A protein surface built largely from strands and loops poses a mixed chemical problem. Its nonpolar side chains lie among amides, hydroxyls and charges, and a partner must cover the former while compensating the latter for the water they lose. The target here, the FAD-binding FR-type domain of cytochrome b5 reductase 4 from Xenopus tropicalis, presented such a surface to a 77-residue minibinder. Every structure and binding outcome described was computed, not measured.

Target sequence: LYYRKCRLASKTDINYNTKLFCVQLPQGCHLQVPVGHHIYLKMNISGVDIVKPYTPVASCLLPDAQYSTFCNKQCLYLMIKIYPNGSITPHLENLTVGDYISISNPQGTFSSF

Starting binder: GLAEEIELSAYRLLAPVVQIQNPVKAEIKKNSGDKNSPIYKKLMRRDRKLEKINDKIVDFLADNFLYDGEYQDQKQQ

In silico complex, binder last:
């Protein structure tokens, strides 16, 4: 696994405890995640790297005009349910637009068979 | 393939509920001047029901089709 730092471009509420994060890939990076594949999201929290898997979702879940600038080329959408007692998700909720998070190259659970 | 059809079908479950919930939240904001009114209370009950449905759909997706980070850690509680 190797990680790239991606910039948080937007956070949008899906419901009271679930947000859609749009993360922008580094310039010149074109990450495409095949159907059935996932990425690992990494944050350093109090000196410890915490890593969790997320399956990217399609941008069509959000008919929000403001995301049209980023939705087509270098954005990855992650649906993230926030758990108040979670190890990583409360810290993800506290991120602001412009902050960076580390995203791995795609991994395939189904392709490992 | 089948994995693609399953993933596309999962998104189709969530999108309609979000589309219904957005107008309800707009009406709540419009009626927030009198939070004791029967219409405000009815709107809040409807919004709470829709949030529960959304939560169940997210859990169903995380359990069957998608990785959602901490879902499996929390499910064991």
């Amino acid at each position: 696994l190797y990680y790239r730092k991606c910039r948080l471009a937007s956070k949008t509420d899906i419901n009271y405890n679930t947000k859609l994060f749009c993360v922008q890939l580094p310039q010149g990076c074109h990450l495409q995640v095949p159907v059935g594949h996932h990425i690992y999201l990494k944050m350093n929290i109090s000196g410890v790297d915490i890593v969790k898997p997320y399956t990217p979702v399609a941008s069509c879940l959000l008919p929000d005009a403001q995301y049209s600038t980023f939705c087509n080329k270098q954005c990855l959408y992650l649906m993230i349910k926030i758990y108040p007692n979670g190890s990583i998700t409360p810290h993800l909720e506290n991120l602001t637009v412009g902050d960076y998070i580390s995203i791995s190259n795609p991994q395939g659970t189904f392709s490992s068979f | 393939g089948l994995a693609e059809e399953i993933e596309l079908s999962a998104y189709r479950l969530l999108a309609p509920v979000v589309q219904i919930q957005n107008p309800v939240k707009a009406e709540i904001k419009k009626n927030s001047g009198d939070k004791n009114s029967p219409i405000y209370k009815k709107l809040m009950r409807r919004d709470r029901k829709l949030e529960k449905i959304n939560d169940k759909i997210v859990d169903f997706l995380a359990d069957n089709f998608l990785y959602d980070g901490e879902y499996q850690d929390q499910k064991q509680q």

Each mutant was made from the parent, meaning the best design up to that point, and compared with it. The starting binder could not be placed reliably on the target, so its contacts were unknown.

With Leu14 to Tyr in its first helix and Asp55 to His in its second, the binder was predicted to hold the target less firmly. The pair added two rings and removed a negative charge, but the binding geometry stayed uncertain, and neither substitution could be blamed alone.

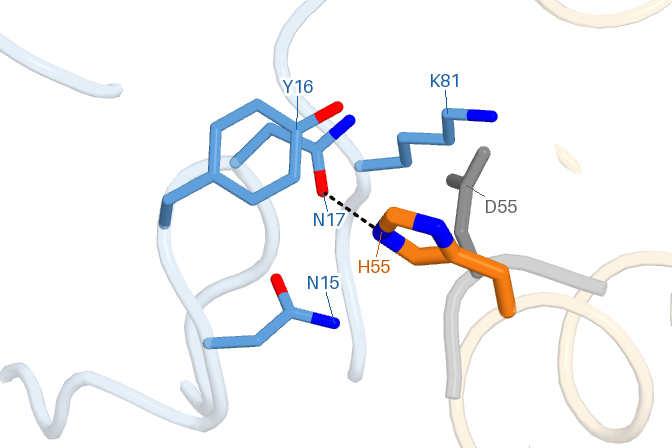
Binder Asp55 to His, with the old side chain gray, the new one orange, and target Asn15, Tyr16, Asn17 and Lys81 blue. Here and below, any dashes link polar atoms that lie close in one sampled model; the discussion ignores those that don't recur across predictions.

Predicted affinity after Glu51 to Gln, in the binder's second helix, stood below that of the parent. An amide replaced a carboxylate of similar size, with no trustworthy contacts to explain the loss.

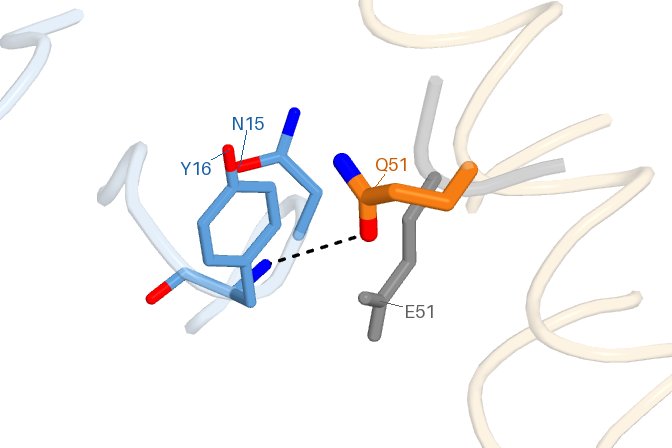
Binder Glu51 to Gln, with target Asn15 and Tyr16.

When Leu61 to Tyr was tried in the same helix, modelled binding dropped. Where the larger, more polar side chain lay against the target remained unresolved.

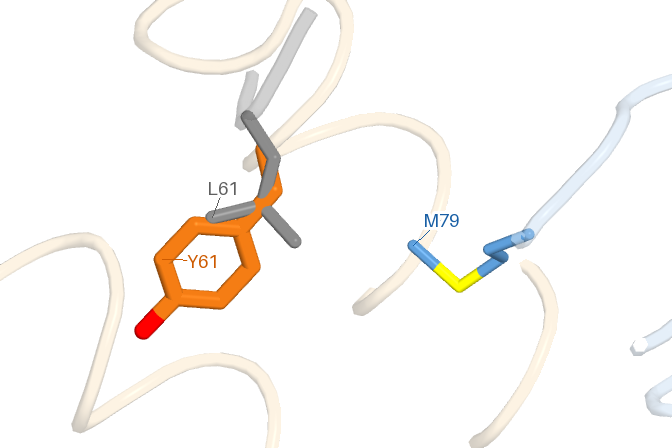
Binder Leu61 to Tyr, with target Met79.

With Asp68 to Thr, in the loop following that helix, the binder was expected to grip less firmly. Trading a charge for a branched alcohol left its placement unsettled.

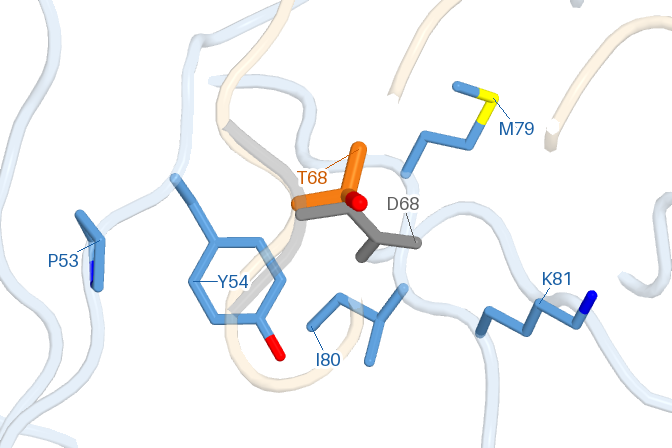
Binder Asp68 to Thr, with target Pro53, Tyr54 and Met79 through Lys81.

Computed affinity after Gln21 to Phe, in the binder's first helix, fell below the parent's. The ring offered nonpolar surface in place of hydrogen-bonding groups, but no partner could be assigned to it.

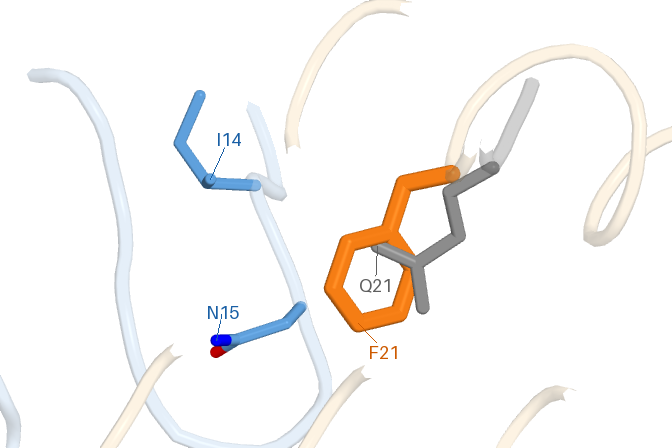
Binder Gln21 to Phe, with target Ile14 and Asn15.

When Glu7 to Met in the binder's first helix was tried with Asp68 to Gln in its loop, predicted binding held about steady. Removing two negative charges did not define the complex, and the parent was retained.

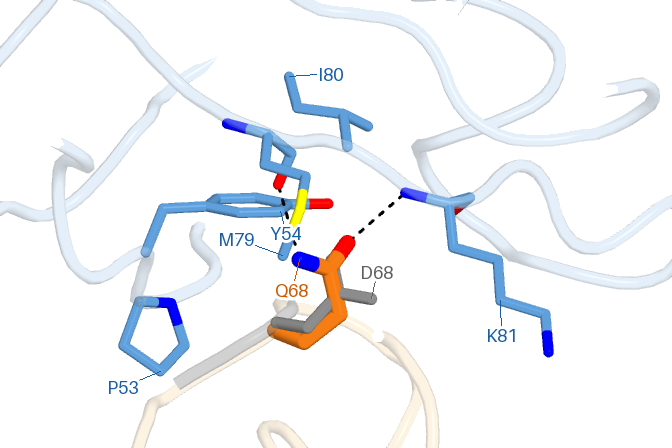
Binder Asp68 to Gln, with target Pro53, Tyr54 and Met79 through Lys81.

With Glu70 to Lys in the loop, the binder held the target less firmly in the prediction. The substitution reversed a charge, though the geometry was too doubtful to identify any repulsion.

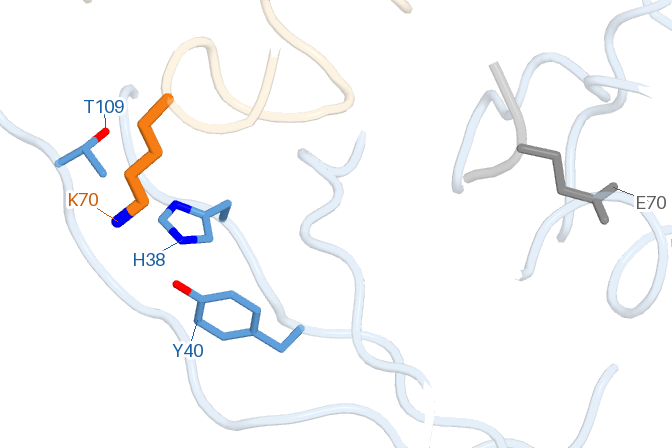
Binder Glu70 to Lys, the parent overlaid on the mutant's pose, with target His38, Tyr40 and Thr109.

Modelled affinity after Asp68 to Ala was lower than the parent's. Trimming this binder side chain to a methyl group, like the earlier neutral replacements there, gave no dependable arrangement.

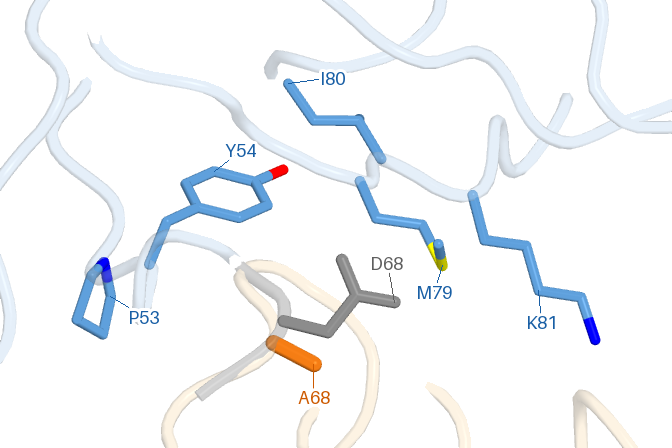
Binder Asp68 to Ala, with target Pro53, Tyr54 and Met79 through Lys81.

Asp68 to Glu and Gly69 to Tyr were tried together in the binder's loop, and computed binding dropped. One lengthened an acid and the other restricted a flexible backbone, but their effects could not be separated or traced to contacts.

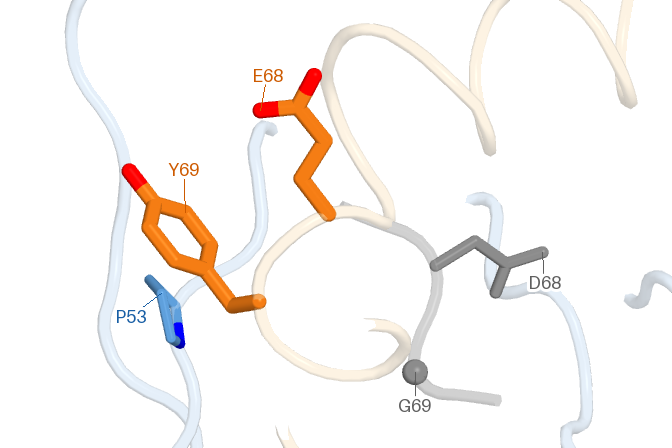
Binder Asp68 to Glu and Gly69 to Tyr, the parent overlaid on the mutant's pose, with target Pro53.

With Tyr11 to Phe in the first helix, the binder was predicted to hold about as firmly as before. This mutant could be positioned with confidence, its ring resting against target Val57. The nonpolar pairing brought no clear advantage and was not carried forward.

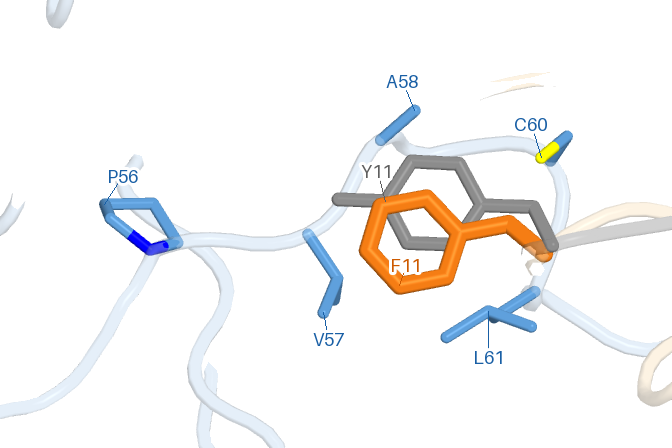
Binder Tyr11 to Phe, with target Val57, Cys60 and Leu61.

Expected affinity after Glu70 to Phe stood below that of the parent. An aromatic ring, like lysine, served less well than the acid in the binder's loop, again without interpretable contacts.

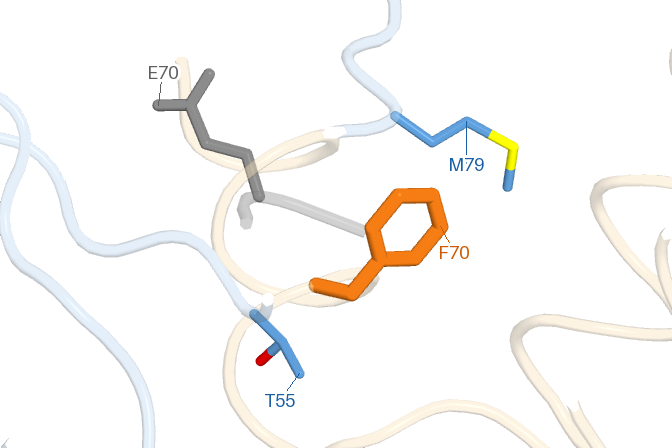
Binder Glu70 to Phe, the parent overlaid on the mutant's pose, with target Thr55 and Met79.

When Tyr11 to Trp and Glu51 to Asn were combined in the binder, modelled binding stayed roughly level. The indole lay against target Cys60 and Leu61, and the asparagine against target Tyr16. These plausible contacts did not amount to a gain, so the parent remained.

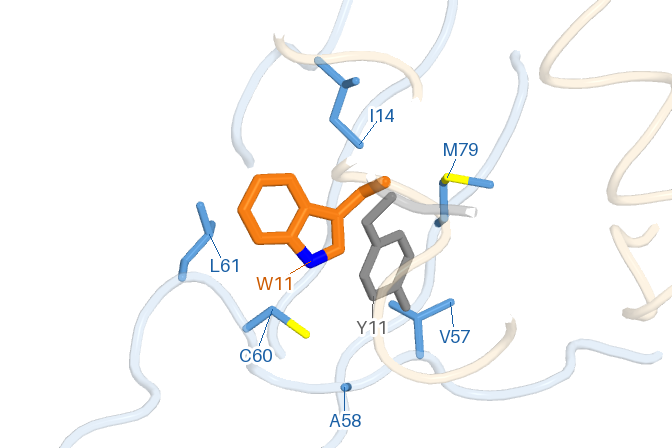
Binder Tyr11 to Trp, the parent overlaid on the mutant's pose, with target Val57, Cys60 and Leu61.

With Gly69 to Leu, the binder's predicted hold weakened. Lost flexibility in the loop may have mattered, but the complex was too poorly defined to show it.

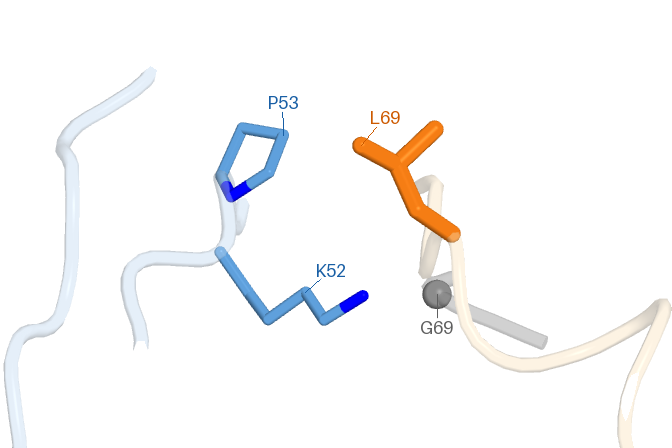
Binder Gly69 to Leu, the parent overlaid on the mutant's pose, with target Lys52 and Pro53.

Computed affinity after Asn54 to Ser in the binder's second helix and Tyr67 to Leu in its loop stood far above the parent's. Where no contacts had been assignable, the serine now touched and hydrogen-bonded to target Asn15. The leucine nestled against target His38, Pro53 and Tyr54, while its backbone formed hydrogen bonds with target Thr55, including a main-chain pairing. Smaller side chains may have allowed the close approach that hydrogen bonding requires, although neither substitution was tested alone. This mutant became the parent.

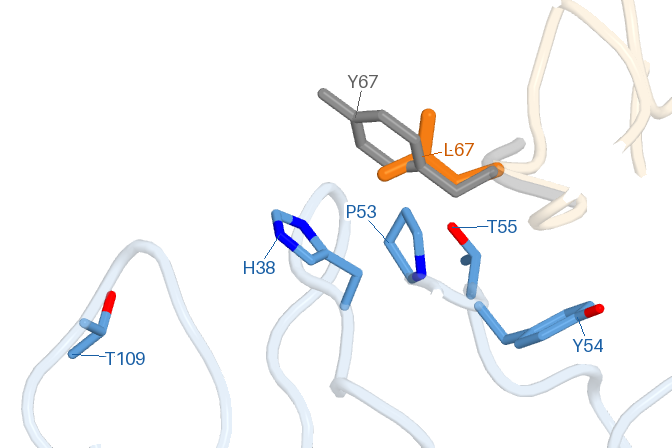
Binder Tyr67 to Leu, with target His38, Pro53, Tyr54 and Thr55.

When Gly69 to Ile was tried in this binder, predicted binding dropped. Glycine had shared a backbone hydrogen bond with target Pro53, whereas isoleucine lost that bond and pressed against target Lys52 and Pro53. Binder Tyr11, Asp68 and Glu70 gained contact with target Met79, Tyr54 and Ser87, respectively. However, binder Val18 and Ser54 lost their packing against target Ile14 and Asn15, and binder Glu51 lost its bond to the backbone of target Tyr16. Bulk in the loop thus appeared to shift even distant parts of the interface.

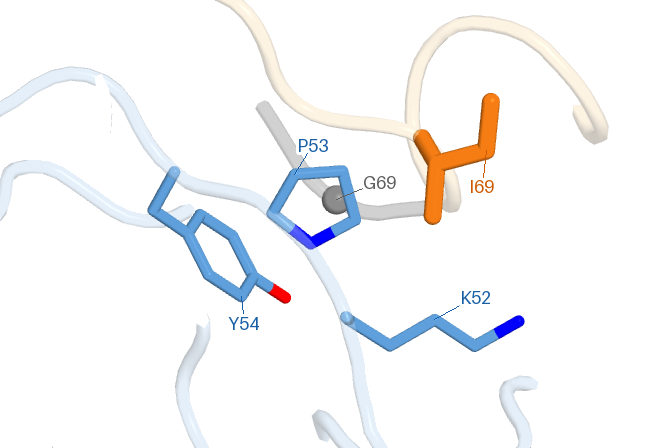
Binder Gly69 to Ile, with target Lys52, Pro53 and Tyr54.

With Leu14 to Phe and Ala15 to Leu in the first helix, the binder was predicted to hold the target far less firmly. In the parent, the leucine had met target Ile14 and the alanine target Pro63. Once both were enlarged, the binder could no longer be placed reliably. Crowding of a fitted nonpolar patch was a reasonable inference, though either substitution could have been responsible.

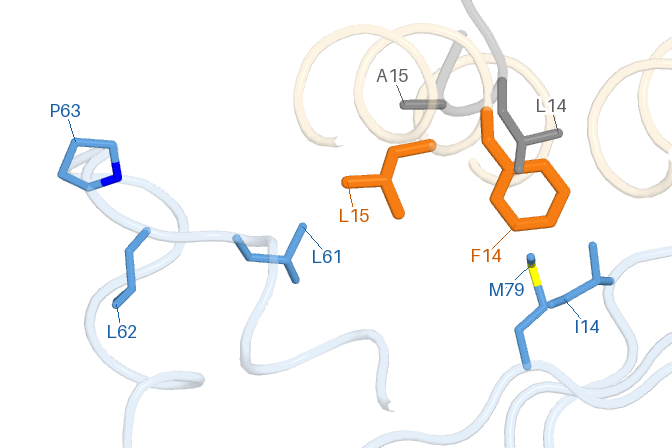
Binder Leu14 to Phe and Ala15 to Leu, with target Ile14, Leu61, Pro63 and Met79.

Modelled affinity after Glu51 to Gln, now made in the binder carrying Ser54 and Leu67, stood above that of the parent. Glutamine preserved the acid's contact with target Tyr16 and its hydrogen bond to that residue's backbone, and also lay against target Asn15. Binder Lys25 and Asp47 closed around the same tyrosine, the aspartate adding a hydrogen bond, while binder Asp55 lost its salt bridge to target Lys81. The neutral amide probably suited this uncharged patch only once the binder was well seated, which would explain why it had hurt the starting design. The substitution was carried forward.

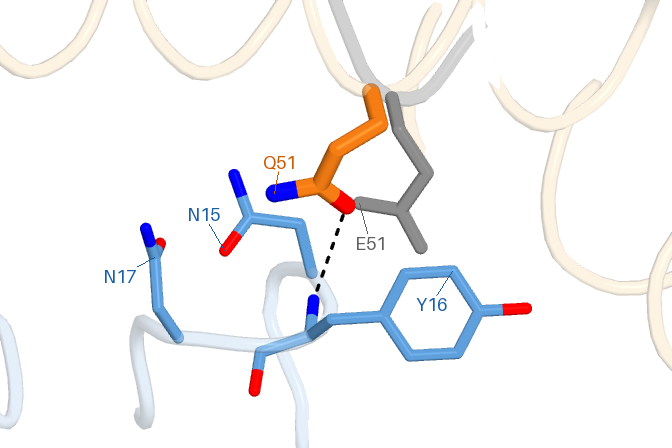
Binder Glu51 to Gln, with target Asn15, Tyr16 and Asn17.

When Gln21 to His was tried in the binder's first helix, computed binding rose sharply. Glutamine had only grazed target Ile14, Asn15 and Tyr16, whereas histidine settled against Tyr16. Elsewhere, binder Val18 lost contact with target Pro63. A rigid, polar ring plausibly complemented the tyrosine better than a flexible amide. Phenylalanine had fared poorly here in a different parent, so the contrast could have reflected either ring chemistry or context. Histidine was kept.

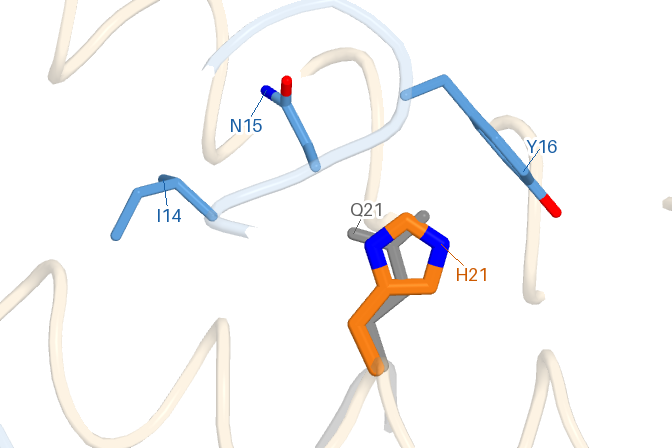
Binder Gln21 to His, with target Ile14, Asn15 and Tyr16.

The best design therefore combined Gln21 to His, Glu51 to Gln, Asn54 to Ser and Tyr67 to Leu. It had a confidently modelled interface and was predicted to bind far better than the starting binder.

Final binder: GLAEEIELSAYRLLAPVVQIHNPVKAEIKKNSGDKNSPIYKKLMRRDRKLQKISDKIVDFLADNFLLDGEYQDQKQQ

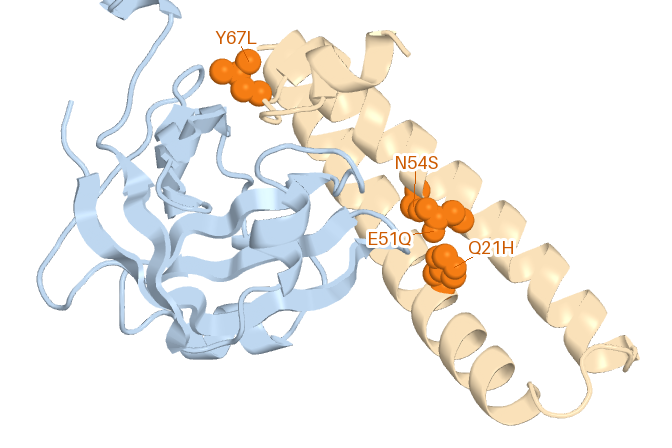
The final complex, with the target pale blue, the binder pale orange and the side chains that differ from the start as orange spheres.

The predictions favored a binder that surrounded target Asn15 and Tyr16 with polar side chains: a compact ring at His21, a neutral amide at Gln51 and a small hydroxyl at Ser54, supported by Lys25, Asp47 and Asp55. Beside these, binder Tyr11, Leu14, Val18 and Val58 covered nonpolar surface on target Ile14, Val57, Leu61 and Met79, and binder Asp59 formed a salt bridge with target Lys81.

In the binder's loop, they favored aliphatic Leu67 and unencumbered Gly69, whose backbones paired with target Thr55 and Pro53, and an acid at Glu70, which hydrogen-bonded to the target backbone from Ser87 through Thr89. They disfavored joint enlargement of binder positions 14 and 15, bulk at 69 and, at least in the starting design, a positive or aromatic side chain at 70.